The target is epoxyqueuosine reductase from Chloroflexota, or possibly one domain of it. Its site is mostly helical, and the binder is an antibody Fv, numbered sequentially along each chain.

Target: MKRAKRGGYLRNVAVALGNSGEPAAVRVLQGALESDPEPLVRGHSAWALGKLGTAESRRALDSALYKEKDPQVLAEIQSAFKIR

Starting Fv: VH: DVQLQESGPSLVKPSQTLSLTCSVTGDIKNIPLFSWIRKFPGNRLEYMGYVHTSGVTGYNPSLKSRISITRDTSKNQYYLDLNSVTTEDTATYYCANIDRDYWGQGTLVTVSA VL: DIVLTQSPATLSVTPGNSVSLSCRASQSIQDMVHWYQQKSHESPRLLIKFADELTSGIPSRFSGSGSGTDFTLSINSVETEDFGMYFCQQRYRIPLTFGGGTKLEIK

This is the structural model for those sequences.
Amino acid sequence: MKRAKRGGYLRNVAVALGNSGEPAAVRVLQGALESDPEPLVRGHSAWALGKLGTAESRRALDSALYKEKDPQVLAEIQSAFKIR
Amino acid sequence: DVQLQESGPSLVKPSQTLSLTCSVTGDIKNIPLFSWIRKFPGNRLEYMGYVHTSGVTGYNPSLKSRISITRDTSKNQYYLDLNSVTTEDTATYYCANIDRDYWGQGTLVTVSA
Amino acid sequence: DIVLTQSPATLSVTPGNSVSLSCRASQSIQDMVHWYQQKSHESPRLLIKFADELTSGIPSRFSGSGSGTDFTLSINSVETEDFGMYFCQQRYRIPLTFGGGTKLEIK
């Protein structure tokens, strides 16, 4: 799959996981947020973690704020801390 | 091994701008974010905001109209500007990376006529 | 903003005795509380992450507990180097906020 198609596909997966409410989704999204090479995927993973709202999700967002280098992903992390 | 050091004036007059510098030494390759925190007389702590090496900031809303946090990554320096100070801004100011628990030693700034 | 209320404001203890310090949040913050120690003329020092995770290098006599709105820092067998200020901090929502602190002093 080409890089642009992979990014779009994995963004859609992150959105579905965020909407699912499943606890197992947190581990997958955390992995993507921490290490996925594409900012689009990391950004949507941050959004999905914010939507899930579990303690584990919020720990992942806290950690990512201090490690992320991409400005657009940082903006998604900042927004995710405001989700209740 | 990372070290942070605050510097700037210890006395500022009301209505002026308080300007501080955080100088950072050591290996900061994986430390992209620095914060300013202050401690008031009476031991109350306030998180003021942060700047990322990319220039992205996050400010405490209570300070948003008066605060600017900037950086010069070539010098590894991070700056705090707080405008229109009053005596209520008298505090010890710290720069920090709170993820790694790195703190400067703090600098007392007194706002007085 | 999320308000953290610490109690007591001052806690006097004889070395060797155990103490508990309280931090109460104005709303649920899950486990997103850190605890800091600050001795006179020193910078804050992180003790506990996320309510109950002891930071590397911190003595095991320190422990944390709680979730939701009520959090406790416990010190078993207080030592003379433990006297100073203790602050809780929430990391649940920006802006990050601190409690008003508890002063631990020798009885």

VH faces the target's stretch from L65 to Q78, while VL reaches the target's R58, R59, D62 and F81. All structures and binding changes here are computed from modelled interfaces, not measured.

## Design 1: VH 50

What does a larger ring do in CDR-H2, with VH Y50W? The swap is predicted to be neutral and is not kept. Tyrosine rests against target L65 and hydrogen-bonds to Q78, whereas tryptophan lies against L74 and Q78. VH T57 loses its backbone bond to target Q78, perhaps offset by a new hydrogen bond from VH N30 to target K69.

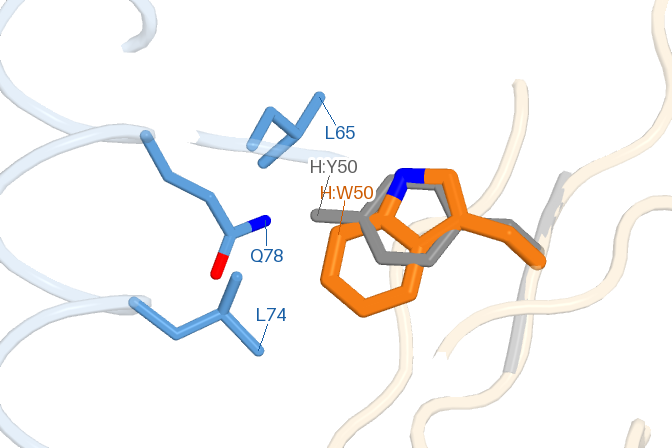
VH Y50W, with the old side chain gray, the new one orange, and target L65, L74 and Q78 blue. Each close-up shows one of several predicted models, with close polar atoms joined by dashes; the discussion ignores those that don't recur across predictions.

## Design 2: VH 53 and 99

How do VH T53L and D99G fare together? They rank better, and this becomes the working design. Leucine reaches target K69, where threonine had no stable contact, while glycine largely gives up aspartate's contact with target Y66. VH P32 and R100 pick up target E68 and K67, and some VH contacts with target L65, P71 and Q78 disappear. Neither swap can be credited alone.

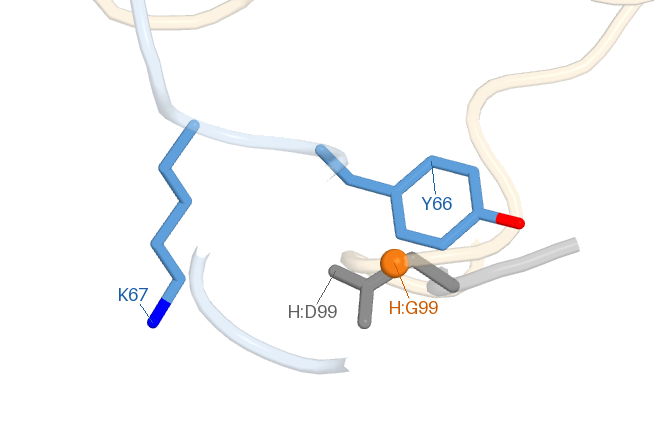
VH D99G with target Y66 and K67.

## Design 3: VL 52

Does removing a CDR-L2 charge with VL D52S matter? The design ranks about the same and is set aside. Aspartate only grazes target R59, so serine probably has little to lose.

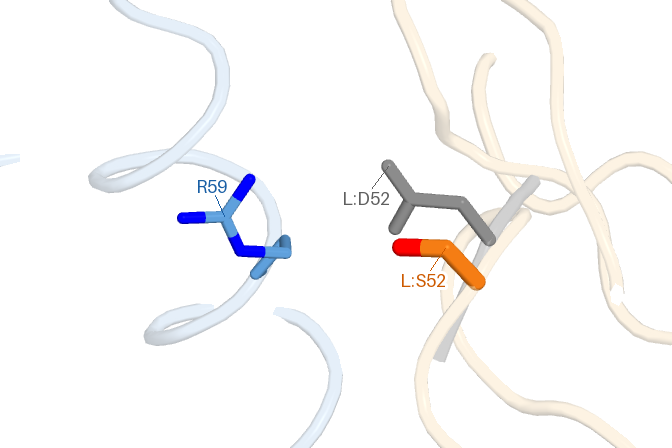
VL D52S with target R59.

## Design 4: VH 54

What follows from adding a methyl group with VH S54T? It is predicted to destabilize the complex. Serine and threonine both sit against target P71, so the contacts leave this unexplained.

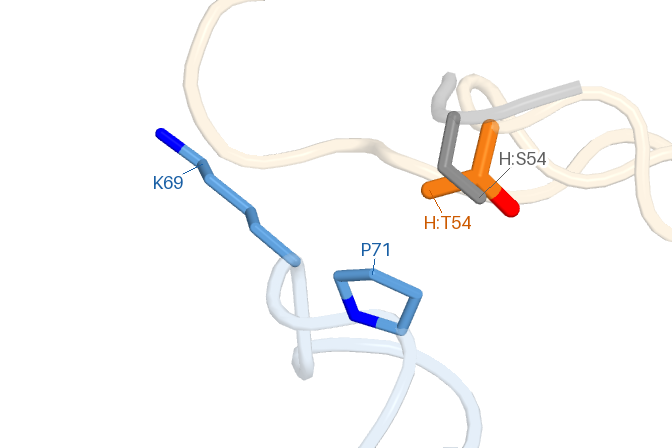
VH S54T with target K69 and P71.

## Design 5: VL 93

What if VL R93M takes a positive charge out of CDR-L3? The ranking holds level, and arginine stays. It has no lasting target contact in the working design, and methionine merely brushes target R84.

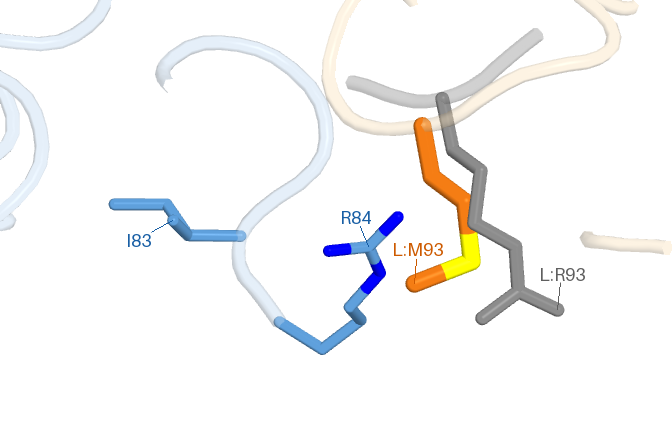
VL R93M with target I83 and R84.

## Design 6: VH 54 and VL 92

Where does the pair VH S54Y and VL Y92F rank? Far lower than the working design. VH 54 still meets target P71, and VL 92 keeps its packing and backbone hydrogen bond with target R58. VH R100 loses target K67, but that also happens harmlessly in design 5, so the cause is unclear.

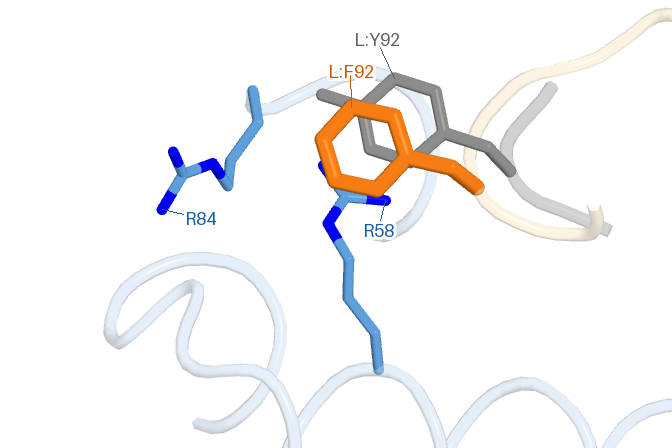
VL Y92F with target R58 and R84.

## Design 7: VH 32 and 100

What happens when VH P32K removes a proline and VH R100P adds one? The pair is expected to reduce affinity sharply. Lysine keeps target Y66, K67 and K69 but drops E68, and the new proline loses arginine's contact with K67. The backbone bond from VH K29 to target K69 also goes. Proline restricts the backbone, so either swap may reshape its loop.

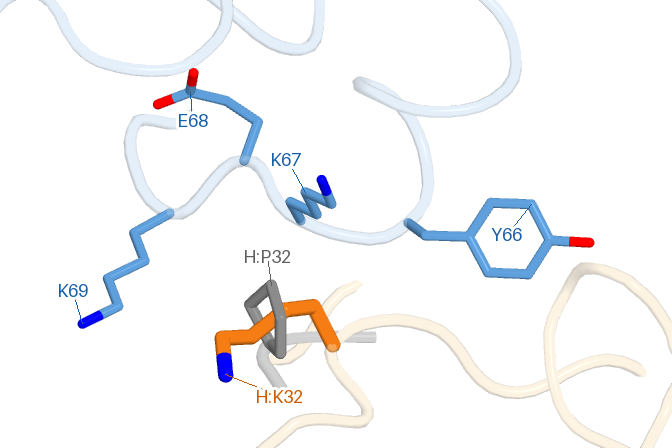
VH P32K with target Y66, K67, E68 and K69.

## Design 8: VH 30 and VL 93

How does the target respond to the acidic swaps VH N30D and VL R93D? They are predicted to be neutral together and are not kept. VH D30 turns a glancing contact with target K69 into a salt bridge, while VL 93 stays unengaged. Lost packing, of VH V56 on target L74 and VL M32 on target R59, may cancel any gain.

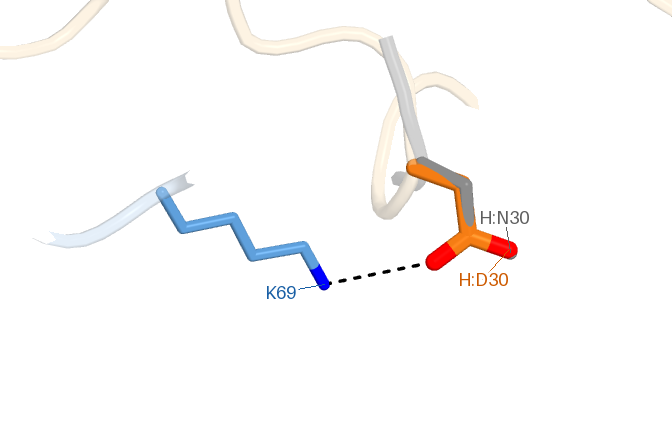
VH N30D with target K69.

## Design 9: VL 91

What does an aromatic ring do in place of arginine, with VL R91Y? It is predicted to be strongly deleterious. Arginine forms a salt bridge with target D62 and leans on Y66. The variant cannot be placed reliably, so its contacts are unknown, but losing the charge pair is a plausible cause.

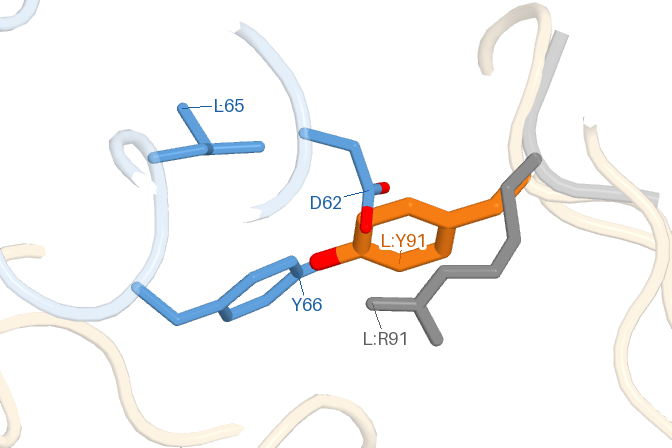
VL R91Y laid onto the earlier design's pose, with target D62, L65 and Y66.

## Design 10: VL 95

What comes of replacing the CDR-L3 proline, with VL P95V? The design ranks higher and becomes the working design. Neither residue steadily touches the target, but neighbouring VL I94 gains target L65 and Q78, and VH L33 regains L65, although VH R100 leaves target K67. Valine may let the loop settle closer to this patch.

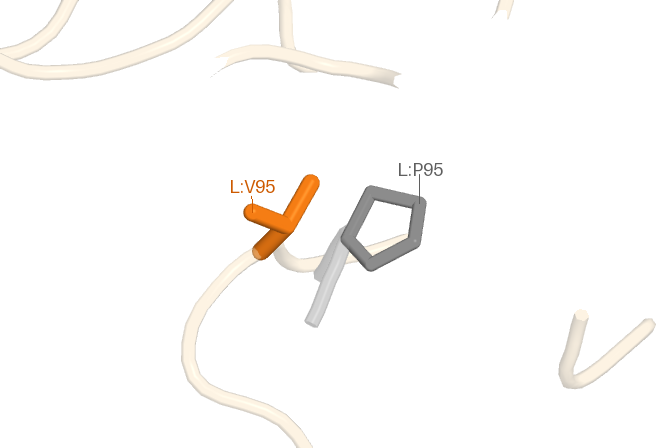
VL P95V, with no target residue near enough to draw.

## Design 11: VH 99

Does a small side chain, VH G99A, make a difference? The ranking is essentially unchanged, so glycine stays. Alanine makes fuller contact with target Y66, but VH P32 loses target E68, possibly an even trade.

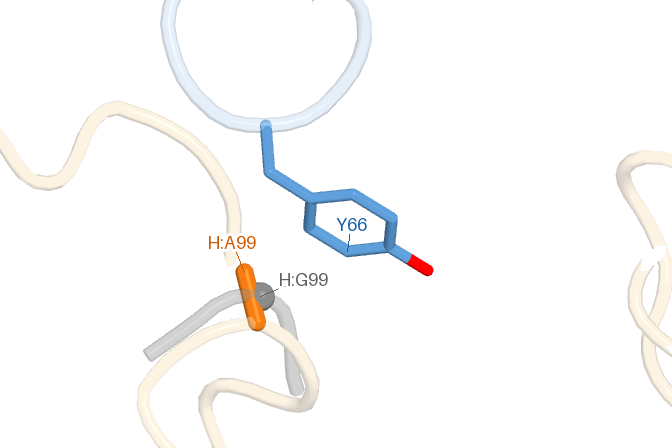
VH G99A with target Y66.

## Design 12: VH 99 and VL 91

What if VH G99N accompanies VL R91Y? The design ranks far worse, and its position on the target is uncertain. Tyrosine cannot reproduce arginine's salt bridge to target D62, and design 9 suggests that this swap is enough to cause the drop. The asparagine's own effect is unknown.

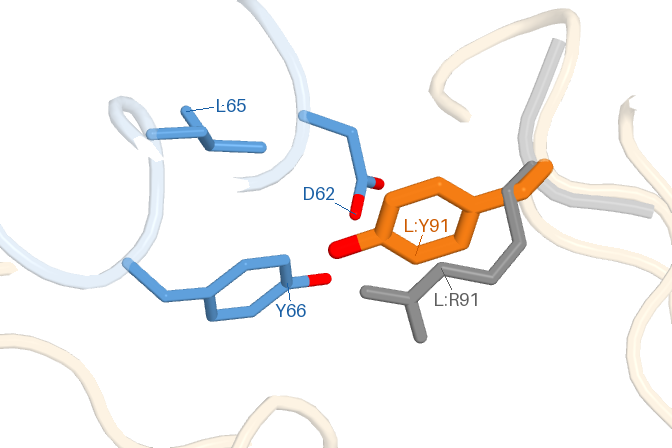
VL R91Y overlaid on the earlier design's pose, with target D62, L65 and Y66.

## Design 13: VH 54

How does VH S54Y behave alone? It is predicted to be neutral, and serine stays. Tyrosine keeps target P71 and hydrogen-bonds to the K69 backbone, while VH H52 loses its bond to the target E68 backbone amid shifts in packing. This points to VL Y92F or the pairing as the trouble in design 6, though the working design has since changed.

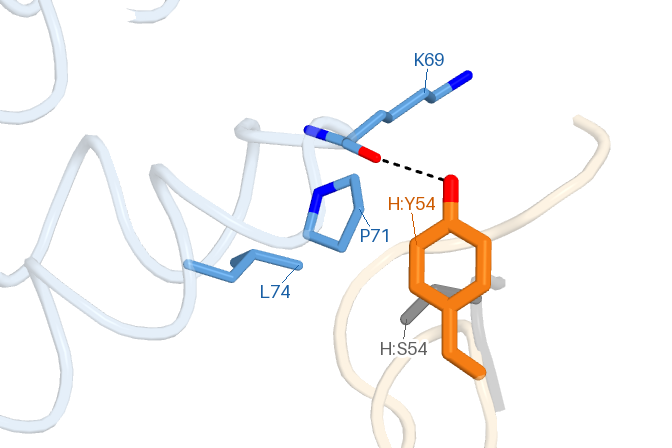
VH S54Y with target K69, P71 and L74.

## Design 14: VL 94

What is the effect of more bulk, with VL I94Y? The swap is expected to reduce affinity. Isoleucine nestles against target L65, Q78 and F81, whereas tyrosine holds no stable contact. The longer, more polar side chain probably fits this largely nonpolar patch poorly.

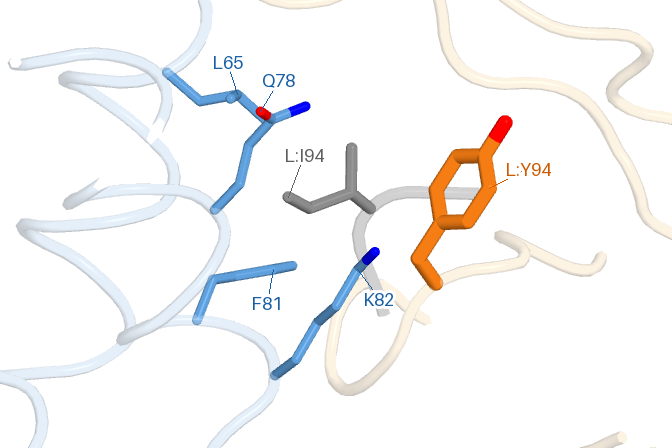
VL I94Y with target L65, Q78, F81 and K82.

## Design 15: VL 30

How does a nonpolar swap in CDR-L1, VL Q30L, compare? It ranks level with the working design and is not kept. Leucine retains target A55 and exchanges glutamine's hydrogen bond to the target G53 backbone for packing against R58, which may compensate.

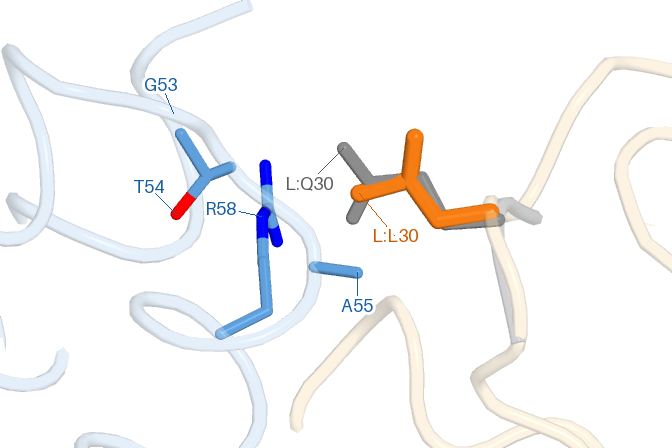
VL Q30L with target G53, T54, A55 and R58.

## Design 16: VL 91 and 96

What do VL R91H and L96V do together? They are predicted to destabilize the complex greatly. Histidine touches target D62 and Y66, but offers D62 a hydrogen bond in place of a salt bridge. VL 96 only skims target Y66 either way. Since histidine is mostly uncharged, the lost charge is the likelier cause, though the swaps are not tested apart.

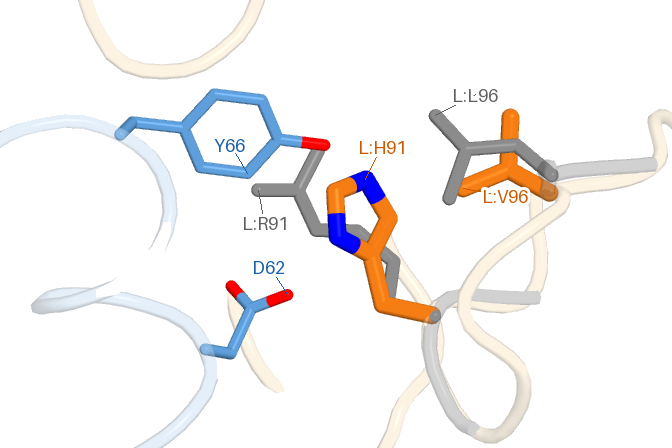
VL R91H and L96V with target D62 and Y66.

## What the target wants

The best design carries VH T53L, VH D99G and VL P95V. It ranks better than the start, and its interface is predicted with moderate confidence.

Final Fv: VH: DVQLQESGPSLVKPSQTLSLTCSVTGDIKNIPLFSWIRKFPGNRLEYMGYVHLSGVTGYNPSLKSRISITRDTSKNQYYLDLNSVTTEDTATYYCANIGRDYWGQGTLVTVSA VL: DIVLTQSPATLSVTPGNSVSLSCRASQSIQDMVHWYQQKSHESPRLLIKFADELTSGIPSRFSGSGSGTDFTLSINSVETEDFGMYFCQQRYRIVLTFGGGTKLEIK

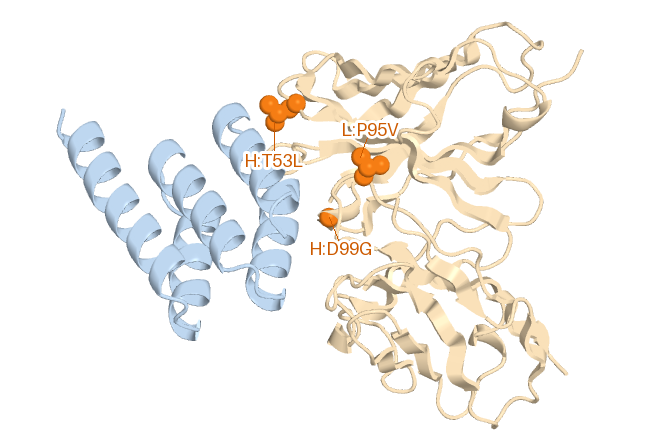
The final complex, with the target pale blue, the binder pale orange, and side chains that differ from the start as orange spheres.

The predictions most clearly favor arginine at VL 91, opposite target D62. They also favor a compact hydrophobic side chain at VL 94, against target L65, Q78 and F81, with valine rather than proline beside it at VL 95. In VH, they prefer leucine at 53 together with a small residue at 99, and retain P32 along target Y66 to K69. Acidic VL D31 and E53 pair with target R59, though no swap tests them.

New polar contacts to target K69 bring no predicted gain when other contacts slip, and VL 30, 52 and 93 tolerate the swaps tried. The predictions argue against removing the charge at VL 91, placing tyrosine at VL 94 or threonine at VH 54, and pairing VH P32K with R100P or VH S54Y with VL Y92F.